# A minibinder for a Micrococcales thioredoxin family protein

A tyrosine on a strand of the target presents its ring to two helices of this 73-residue minibinder. The target is a thioredoxin family protein from Micrococcales, possibly a single domain of it. Nothing here is measured: every structure and every effect on binding is a prediction.

Target sequence: MAVELLIWSGCPSHDDARTRLRETLDALGRTDEPIEERWVESEGDAAALGFIGSPTIRVDGVEVVPFDEGEPTGLTCRVYLTRAGKYSPLPDRDDLREGLERLLTSR

Starting binder: DREEFIEKLQEFIELFEEAIEREKLTENGYRRFKKIYYLALKVQENTDDDDEIEFFIEELEVFIESLERILNR

Computed backbone of the complex, before any changes:
Amino acid sequence: MAVELLIWSGCPSHDDARTRLRETLDALGRTDEPIEERWVESEGDAAALGFIGSPTIRVDGVEVVPFDEGEPTGLTCRVYLTRAGKYSPLPDRDDLREGLERLLTSR
Amino acid sequence: DREEFIEKLQEFIELFEEAIEREKLTENGYRRFKKIYYLALKVQENTDDDDEIEFFIEELEVFIESLERILNR
């Protein structure tokens, strides 16, 4: 059981992603929930991990914020669509909270 | 600002087209760059949101750097 943050050093969003993930977990009462950070720095690792871009957030290997099937893997930046209909380097706060809550309570 | 965004988008397009012409892209790489190309065009035509524009300026810079490495520039 692990909350994972997969990030690539080439995308500037990784510090903000870490902060948002911690804040969201804390707001869910999970202040002791560790975040396992994994830096993805080769195309081979991206392919092996199914990494479609930075940041990616998973609970026990399950994507917290869903994505369309067939997205290419690679050392790239992920583009999220917020509920306000705007593109963002970070997952929508409500999507992230709901996804984490669902996956962390379904164990 | 929008002017900087337009300049970065044009730079990206030129590099992307060169990478295609020189056959420097894998199928996976082509799909990644094509996705950002379409998203950036949608943003160019549809947004007045300064934060979204700044996000795409930063994104385009990342993709430009990637293309420059691919083209050995």

The tyrosine is target Tyr87, which together with target Val79 meets binder Leu39 and Phe55. The binder's second helix also follows the target loop from Gly70 to Thr76, while its third reaches target Cys77 and Trp8. Every swap below is in the binder, and each variant is compared with the parent, the best design up to that point.

## Glu14 to Ala, Ile36 to Leu, Leu39 to Lys

This variant's predicted grip on the target is far looser than the parent's. It has no dependable placement, so its contacts are unknown. In the parent, Leu39 rests against target Val79 and Tyr87, Ile36 grazes Val79, and Glu14 makes no lasting contact. A charge on that hydrophobic patch may be costly in this parent, but the swaps cannot be separated.

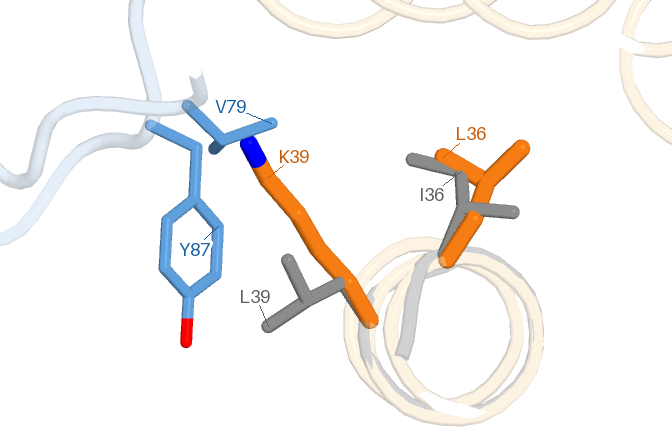
Leu39 to Lys and Ile36 to Leu near target Val79 and Tyr87, overlaid on the parent's pose, with old side chains gray, new ones orange and target residues blue. Only one of the repeated predictions is pictured each time, with dashes for its possible hydrogen bonds; some don't hold up in repeat predictions, and the text doesn't count them.

## Leu39 to Val, Thr47 to Asn, Asp49 to Asn

The variant is predicted to bind worse. Its position on the target is also uncertain. Valine may be too short to span target Val79 and Tyr87 as leucine does. Thr47 and Asp49 sit in a binder loop beside target Lys86, where removing the aspartate's charge could also matter.

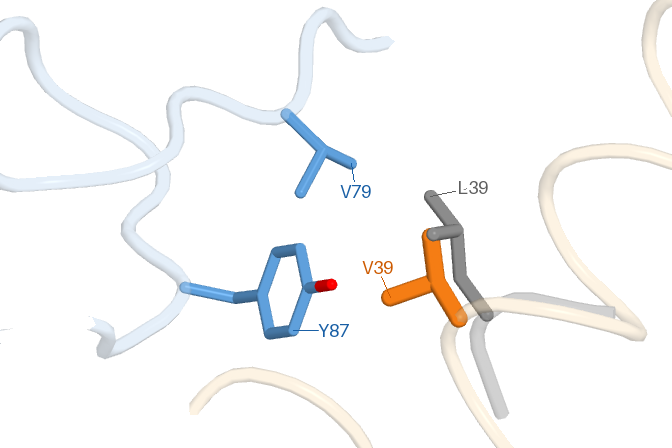
Leu39 to Val with target Val79 and Tyr87.

## Glu58 to Met

Computationally, the binder carrying Met58 compares favorably with the parent. On the third helix, Glu58 only brushes target Pro12, whereas methionine settles against it. A flexible, nonpolar side chain likely suits the proline ring better than a carboxylate. This variant becomes the parent.

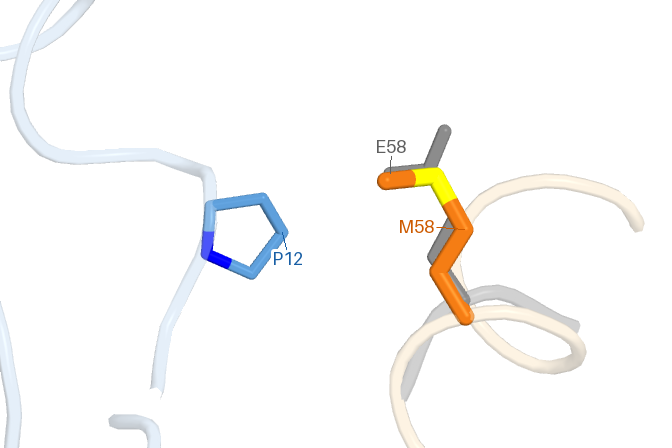
Glu58 to Met with target Pro12.

## Glu3 to Ala, Leu39 to Lys, Val62 to Gln

Going by the prediction, these swaps greatly impair binding. No reliable complex emerges. Glu3 has no stable contact to lose, but the other swaps put polar side chains at two hydrophobic contacts: Leu39 on target Val79 and Tyr87, and Val62 on target Trp8 and Cys77. Their separate effects are unknown.

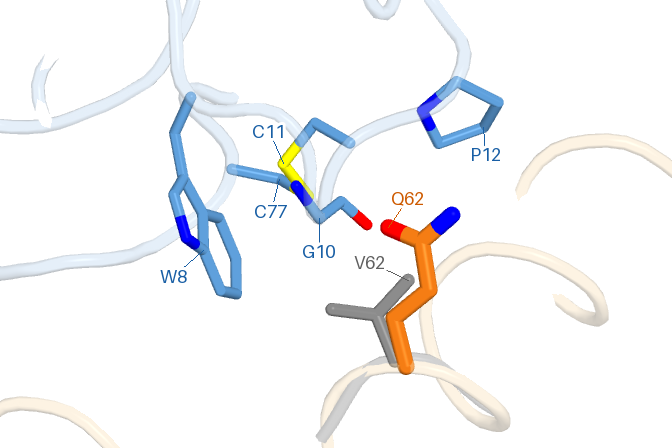
Val62 to Gln overlaid on the parent's pose, with target Trp8, Gly10, Cys11, Pro12 and Cys77.

## Arg22 to Lys, Leu39 to Lys

Against the parent, the predicted advantage lies heavily with the parent. The variant finds no trustworthy placement. The swap at 22 keeps a positive charge on the first helix, clear of the interface, so suspicion falls on replacing the leucine that covers target Val79 and Tyr87.

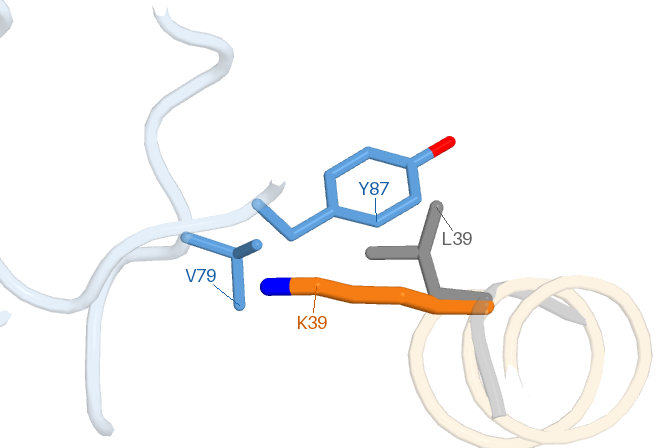
Leu39 to Lys overlaid on the parent's pose, with target Val79 and Tyr87.

## Ile36 to Leu, Leu39 to Lys

The modelled grip is much looser than before. Again the complex is too uncertain to read. Both positions lie on the second helix near target Val79. Lys39 is common to all the large losses so far, suggesting that these surroundings accommodate it poorly.

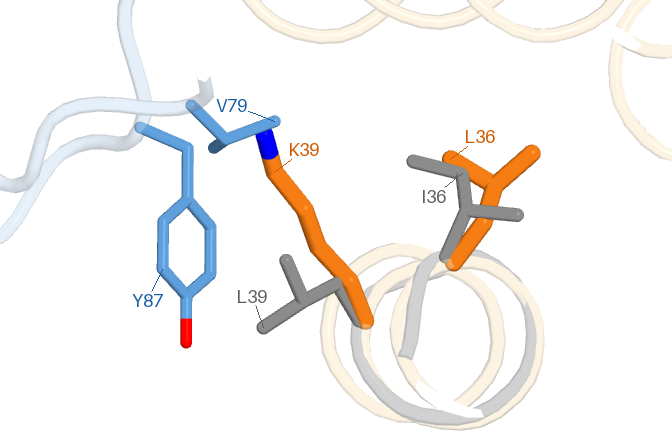
Leu39 to Lys and Ile36 to Leu overlaid on the parent's pose, with target Val79 and Tyr87.

## Ile36 to Leu, Lys42 to Tyr, Asp50 to Glu

This variant is expected to bind worse. Lys42 hydrogen-bonds to target Tyr87, while Tyr42 merely leans on it. Leu36 gives up isoleucine's faint touch on target Val79, and neither acid at 50 engages the target. The lost hydrogen bond is a plausible cause, though it is not tested alone.

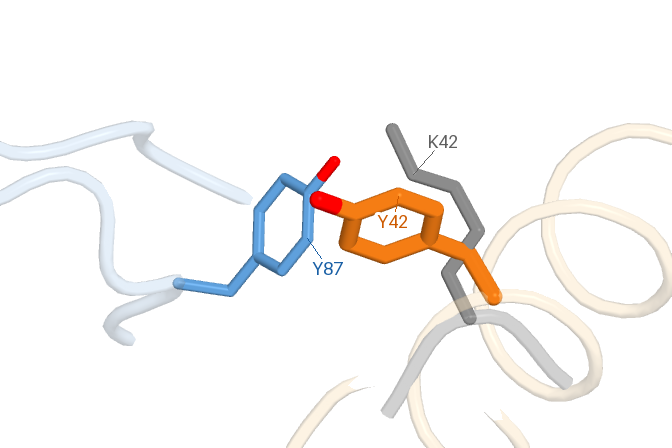
Lys42 to Tyr with target Tyr87.

## Glu17 to Lys, Lys35 to Ala, Thr47 to Ser

In the calculation, this binder compares very unfavorably with the parent. Lys35 lies along target Glu71 and forms a salt bridge with it, and alanine can do neither. Binder Arg32 also leaves target Gly74. Position 17 is off the interface and Ser47 forfeits only a marginal touch on target Lys86, making the swap at 35 the likeliest cause.

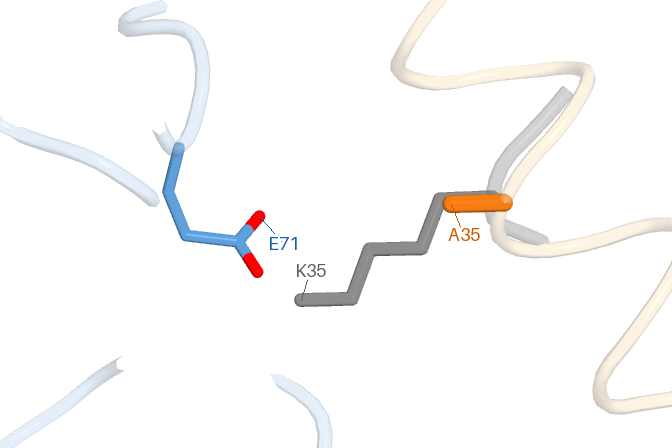
Lys35 to Ala with target Glu71.

## Ala40 to Ser, Val62 to Gln, Arg69 to Glu

These swaps are predicted to improve binding. Gln62 keeps valine's contact with target Trp8, gives up Cys77, and adds a hydrogen bond to the backbone of target Gly10. Binder Arg32 loses touch with target Thr76. The new bond may explain the gain, but positions 40 and 69, which have no lasting target contact, could act indirectly. All three swaps carry forward.

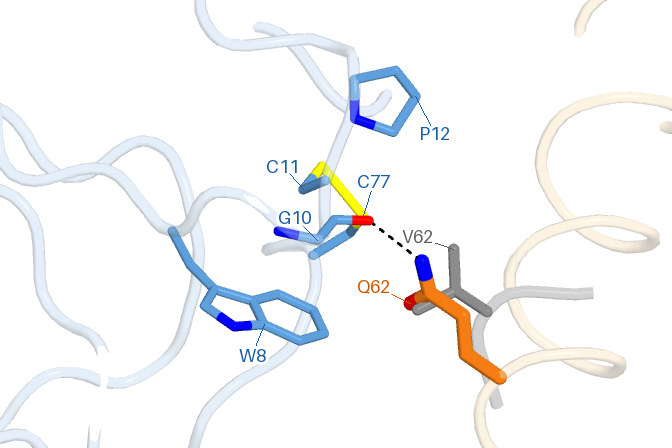
Val62 to Gln with target Trp8, Gly10, Cys11, Pro12 and Cys77.

## Lys35 to Ser, Glu54 to Arg

In predicted binding, the parent wins by a wide margin. The variant cannot be placed with confidence. Serine is too short and lacks the charge to replace lysine's salt bridge with target Glu71, while Glu54 has no stable target contact. The result echoes the Ala35 variant, again with another swap present.

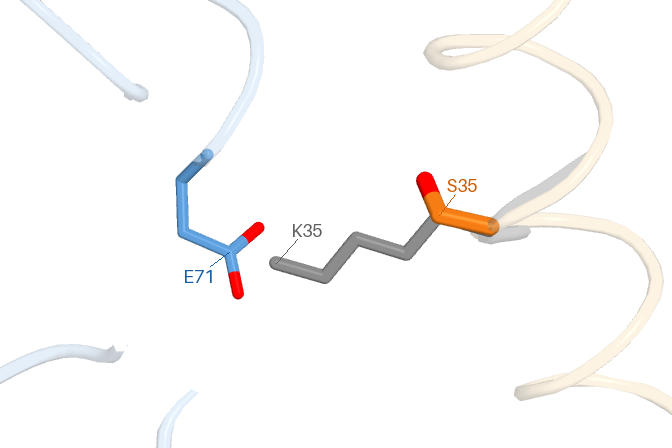
Lys35 to Ser overlaid on the parent's pose, with target Glu71.

## Leu39 to Lys, Glu59 to Leu

The variant's predicted grip is tighter than before. Lys39 lies against target Val79 and Tyr87 as leucine does, presumably using its hydrocarbon stem, and Leu59 takes over glutamate's contact with target Cys77. Binder Phe56 gains target Val79 and Lys35 gains target Pro72, while Arg32 trades Gly74 and a backbone hydrogen bond to Leu75 for Thr76.

Leucine plausibly suits the nonpolar cysteine better than an acid does. That, or the swaps inherited at 40, 62 and 69, may be why Lys39 is now accommodated. Both new swaps join the parent.

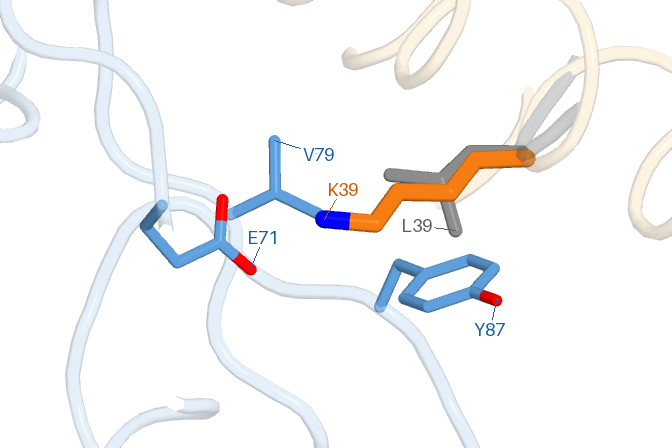
Leu39 to Lys with target Glu71, Val79 and Tyr87.

## Asn28 to Val, Lys39 to Ala

The model has this variant binding worse. Val28 still meets target Pro72 but cannot make asparagine's hydrogen bond to the Thr73 backbone. Ala39 retains target Tyr87 but falls short of Val79. Binder Arg32 picks up a bond to Thr73, yet Arg31 and Lys35 pull away from Pro72, and Lys35 from Glu71. Either swap could account for the loss.

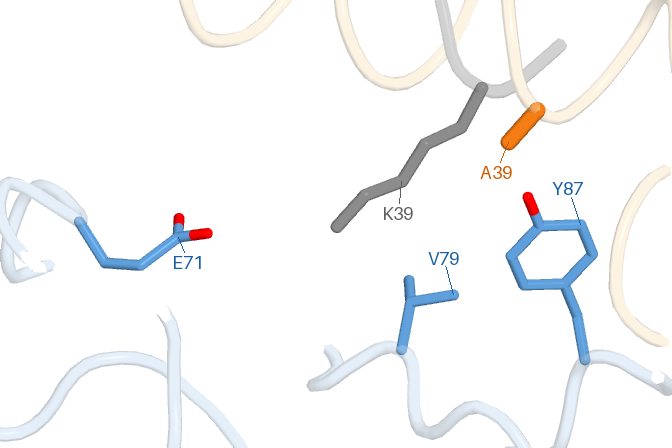
Lys39 to Ala with target Glu71, Val79 and Tyr87.

## Arg22 to Lys

Computationally, the Lys22 binder is comparable to the parent, which stays. Neither side chain engages the target from this first-helix position. That supports blaming Lys39 for the earlier loss with the Lys22 and Lys39 pair, although the parent has since changed.

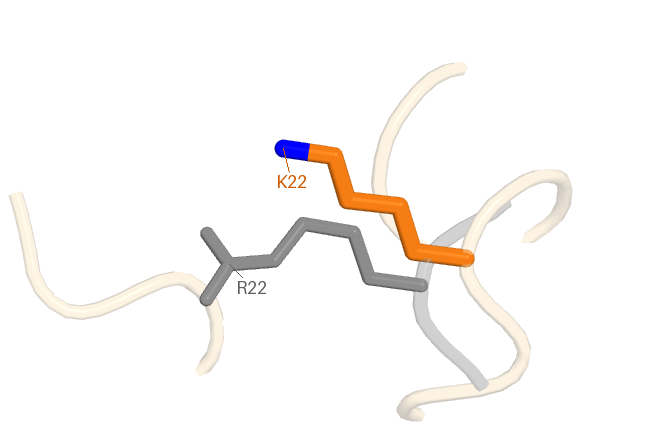
Arg22 to Lys, with no target residue close enough to draw.

## Asn28 to Thr, Lys35 to Tyr, Lys39 to Ile

This combination is predicted to impair binding. Thr28 loses the hydrogen bond to target Thr73 and only skims the loop. Tyr35 abandons target Glu71 and Pro72 for a slight touch on Val79. Ile39 keeps both target Val79 and Tyr87, and binder Lys42 gains a hydrogen bond to Tyr87, but Phe56 and Leu59 lose Val79 and Cys77 respectively. A weaker hold on the loop is a likely contributor.

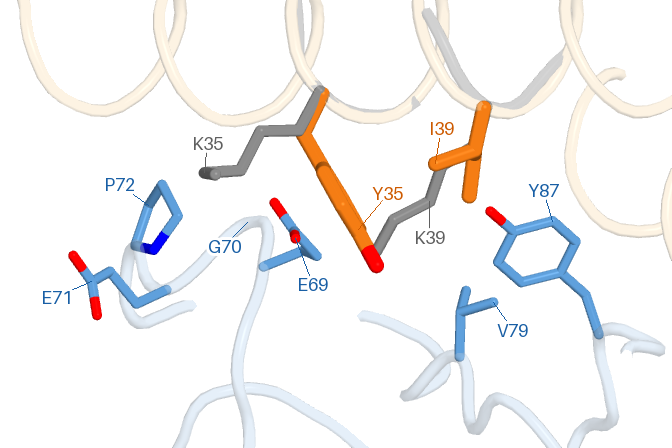
Lys39 to Ile and Lys35 to Tyr with target Glu69, Gly70, Glu71, Pro72, Val79 and Tyr87.

## Arg31 to His, Phe55 to Met

The computed comparison strongly favors the parent. No credible arrangement is found for the variant. In the parent, Arg31 hydrogen-bonds to the backbone of target Gly70 and rests on Pro72, and Phe55 nestles among target Val79, Tyr87, Ser88 and Pro89. Histidine may lack the reach for the first role, and methionine the broad, flat face for the second.

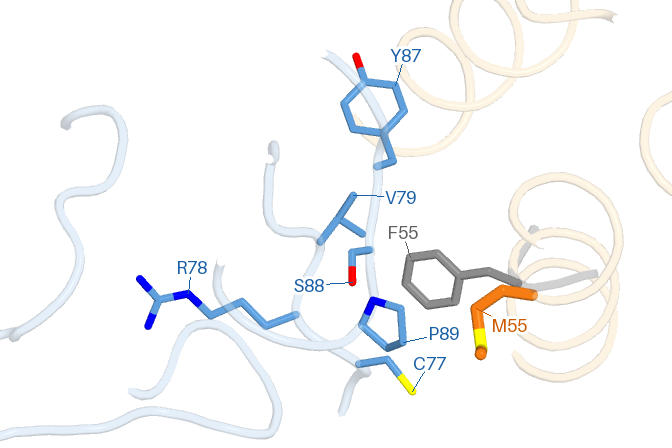
Phe55 to Met overlaid on the parent's pose, with target Cys77, Arg78, Val79, Tyr87, Ser88 and Pro89.

## Glu17 to Lys

The predicted grip is about as tight as before, and the parent stays. The charge reversal is on the first helix, away from the target, and binder Arg32 loses target Thr76 at no evident cost. This makes Lys17 an unlikely cause of the earlier loss alongside Ala35.

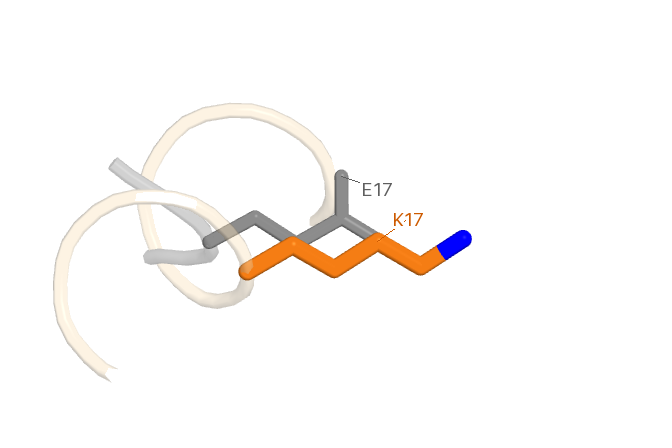
Glu17 to Lys, with no target residue close enough to draw.

## Glu52 to Pro, Phe55 to Met, Gln62 to Leu

The variant is predicted to bind far worse. Its placement is unreliable, and all three swaps alter contacts on the third helix. Proline cannot reproduce Glu52's hydrogen bond to the target Tyr87 backbone and may distort the helix. Met55 again removes the aromatic ring, and Leu62 cannot hydrogen-bond to target Gly10.

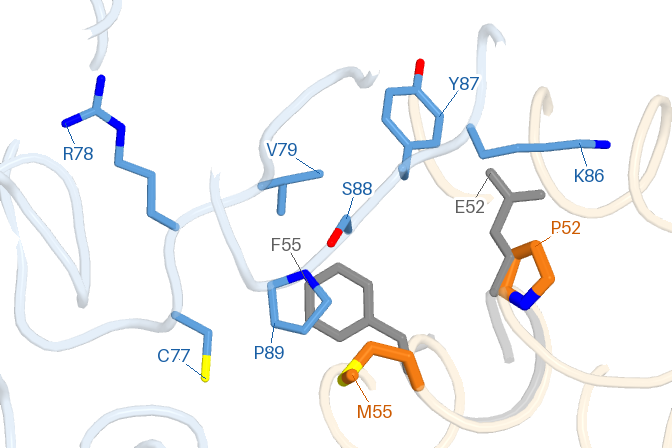
Phe55 to Met and Glu52 to Pro overlaid on the parent's pose, with target Cys77, Arg78, Val79, Lys86, Tyr87, Ser88 and Pro89.

## Ile36 to Leu, Lys39 to Leu, Gln44 to Lys

By calculation, this binder is on a par with the parent, which stays. Leu39 covers target Val79 and Tyr87 as lysine does, while Leu36 and Lys44 make no lasting contact. Binder Asp49 gains a salt bridge to target Lys86 and Arg32 a bond to the Leu75 backbone, but contacts from Arg32, Lys35 and Phe56 to target Thr76, Pro72 and Val79 lapse. The tie suggests that the earlier gain owes more to Leu59 than to Lys39.

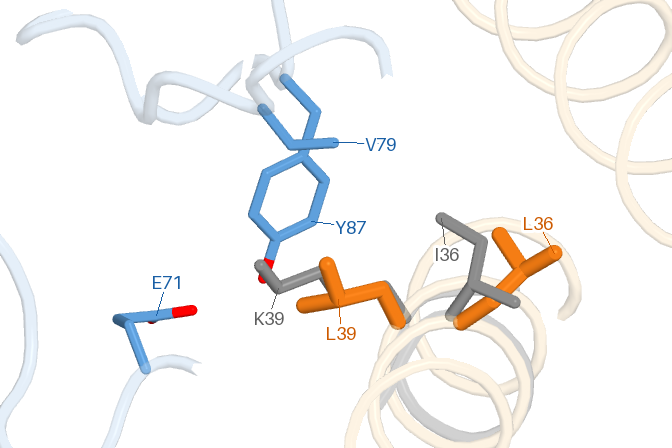
Lys39 to Leu and Ile36 to Leu with target Glu71, Val79 and Tyr87.

## The final design

The best design carries Leu39 to Lys, Ala40 to Ser, Glu58 to Met, Glu59 to Leu, Val62 to Gln and Arg69 to Glu. It is predicted to bind far better than the starting binder, and its interface is modelled with confidence.

Final binder: DREEFIEKLQEFIELFEEAIEREKLTENGYRRFKKIYYKSLKVQENTDDDDEIEFFIMLLEQFIESLEEILNR

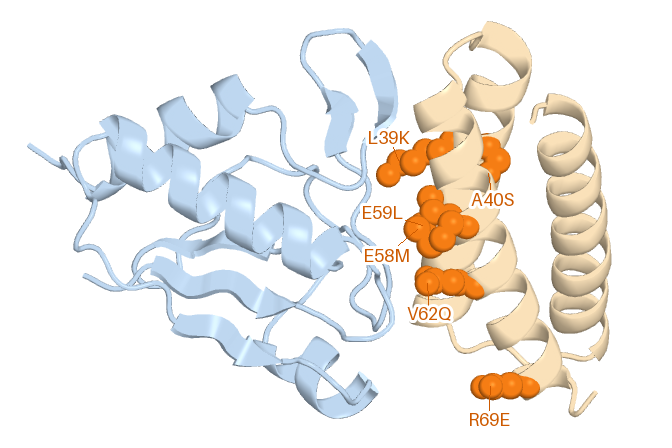
The final complex, with the target pale blue, the binder pale orange and side chains that differ from the start as orange spheres.

## What the predictions favor

Around target Val79 and Tyr87, the predictions favor an aromatic ring at binder position 55, supported by Phe56, with Glu52 bonding to the Tyr87 backbone and Lys42 beside the ring. Position 39 appears to need a long hydrocarbon stretch: leucine serves, and lysine does so only in the later background.

Along the target loop from Gly70 to Thr76, they favor the original polar residues: Asn28 and Arg31 for backbone hydrogen bonds, Arg32 for a salt bridge to target Glu43, and Lys35 beside target Glu71. Near target Pro12 and Cys77, they prefer nonpolar Met58 and Leu59 to acids, with Gln62 reaching Trp8 and the Gly10 backbone.

Only Met58 is shown to help on its own, so the other preferences are inferred from combined swaps or from contacts. With that caution, the predictions argue against short side chains at 35 or 39, tyrosine at 35 or 42, proline at 52, and giving up Asn28, Arg31 or Phe55.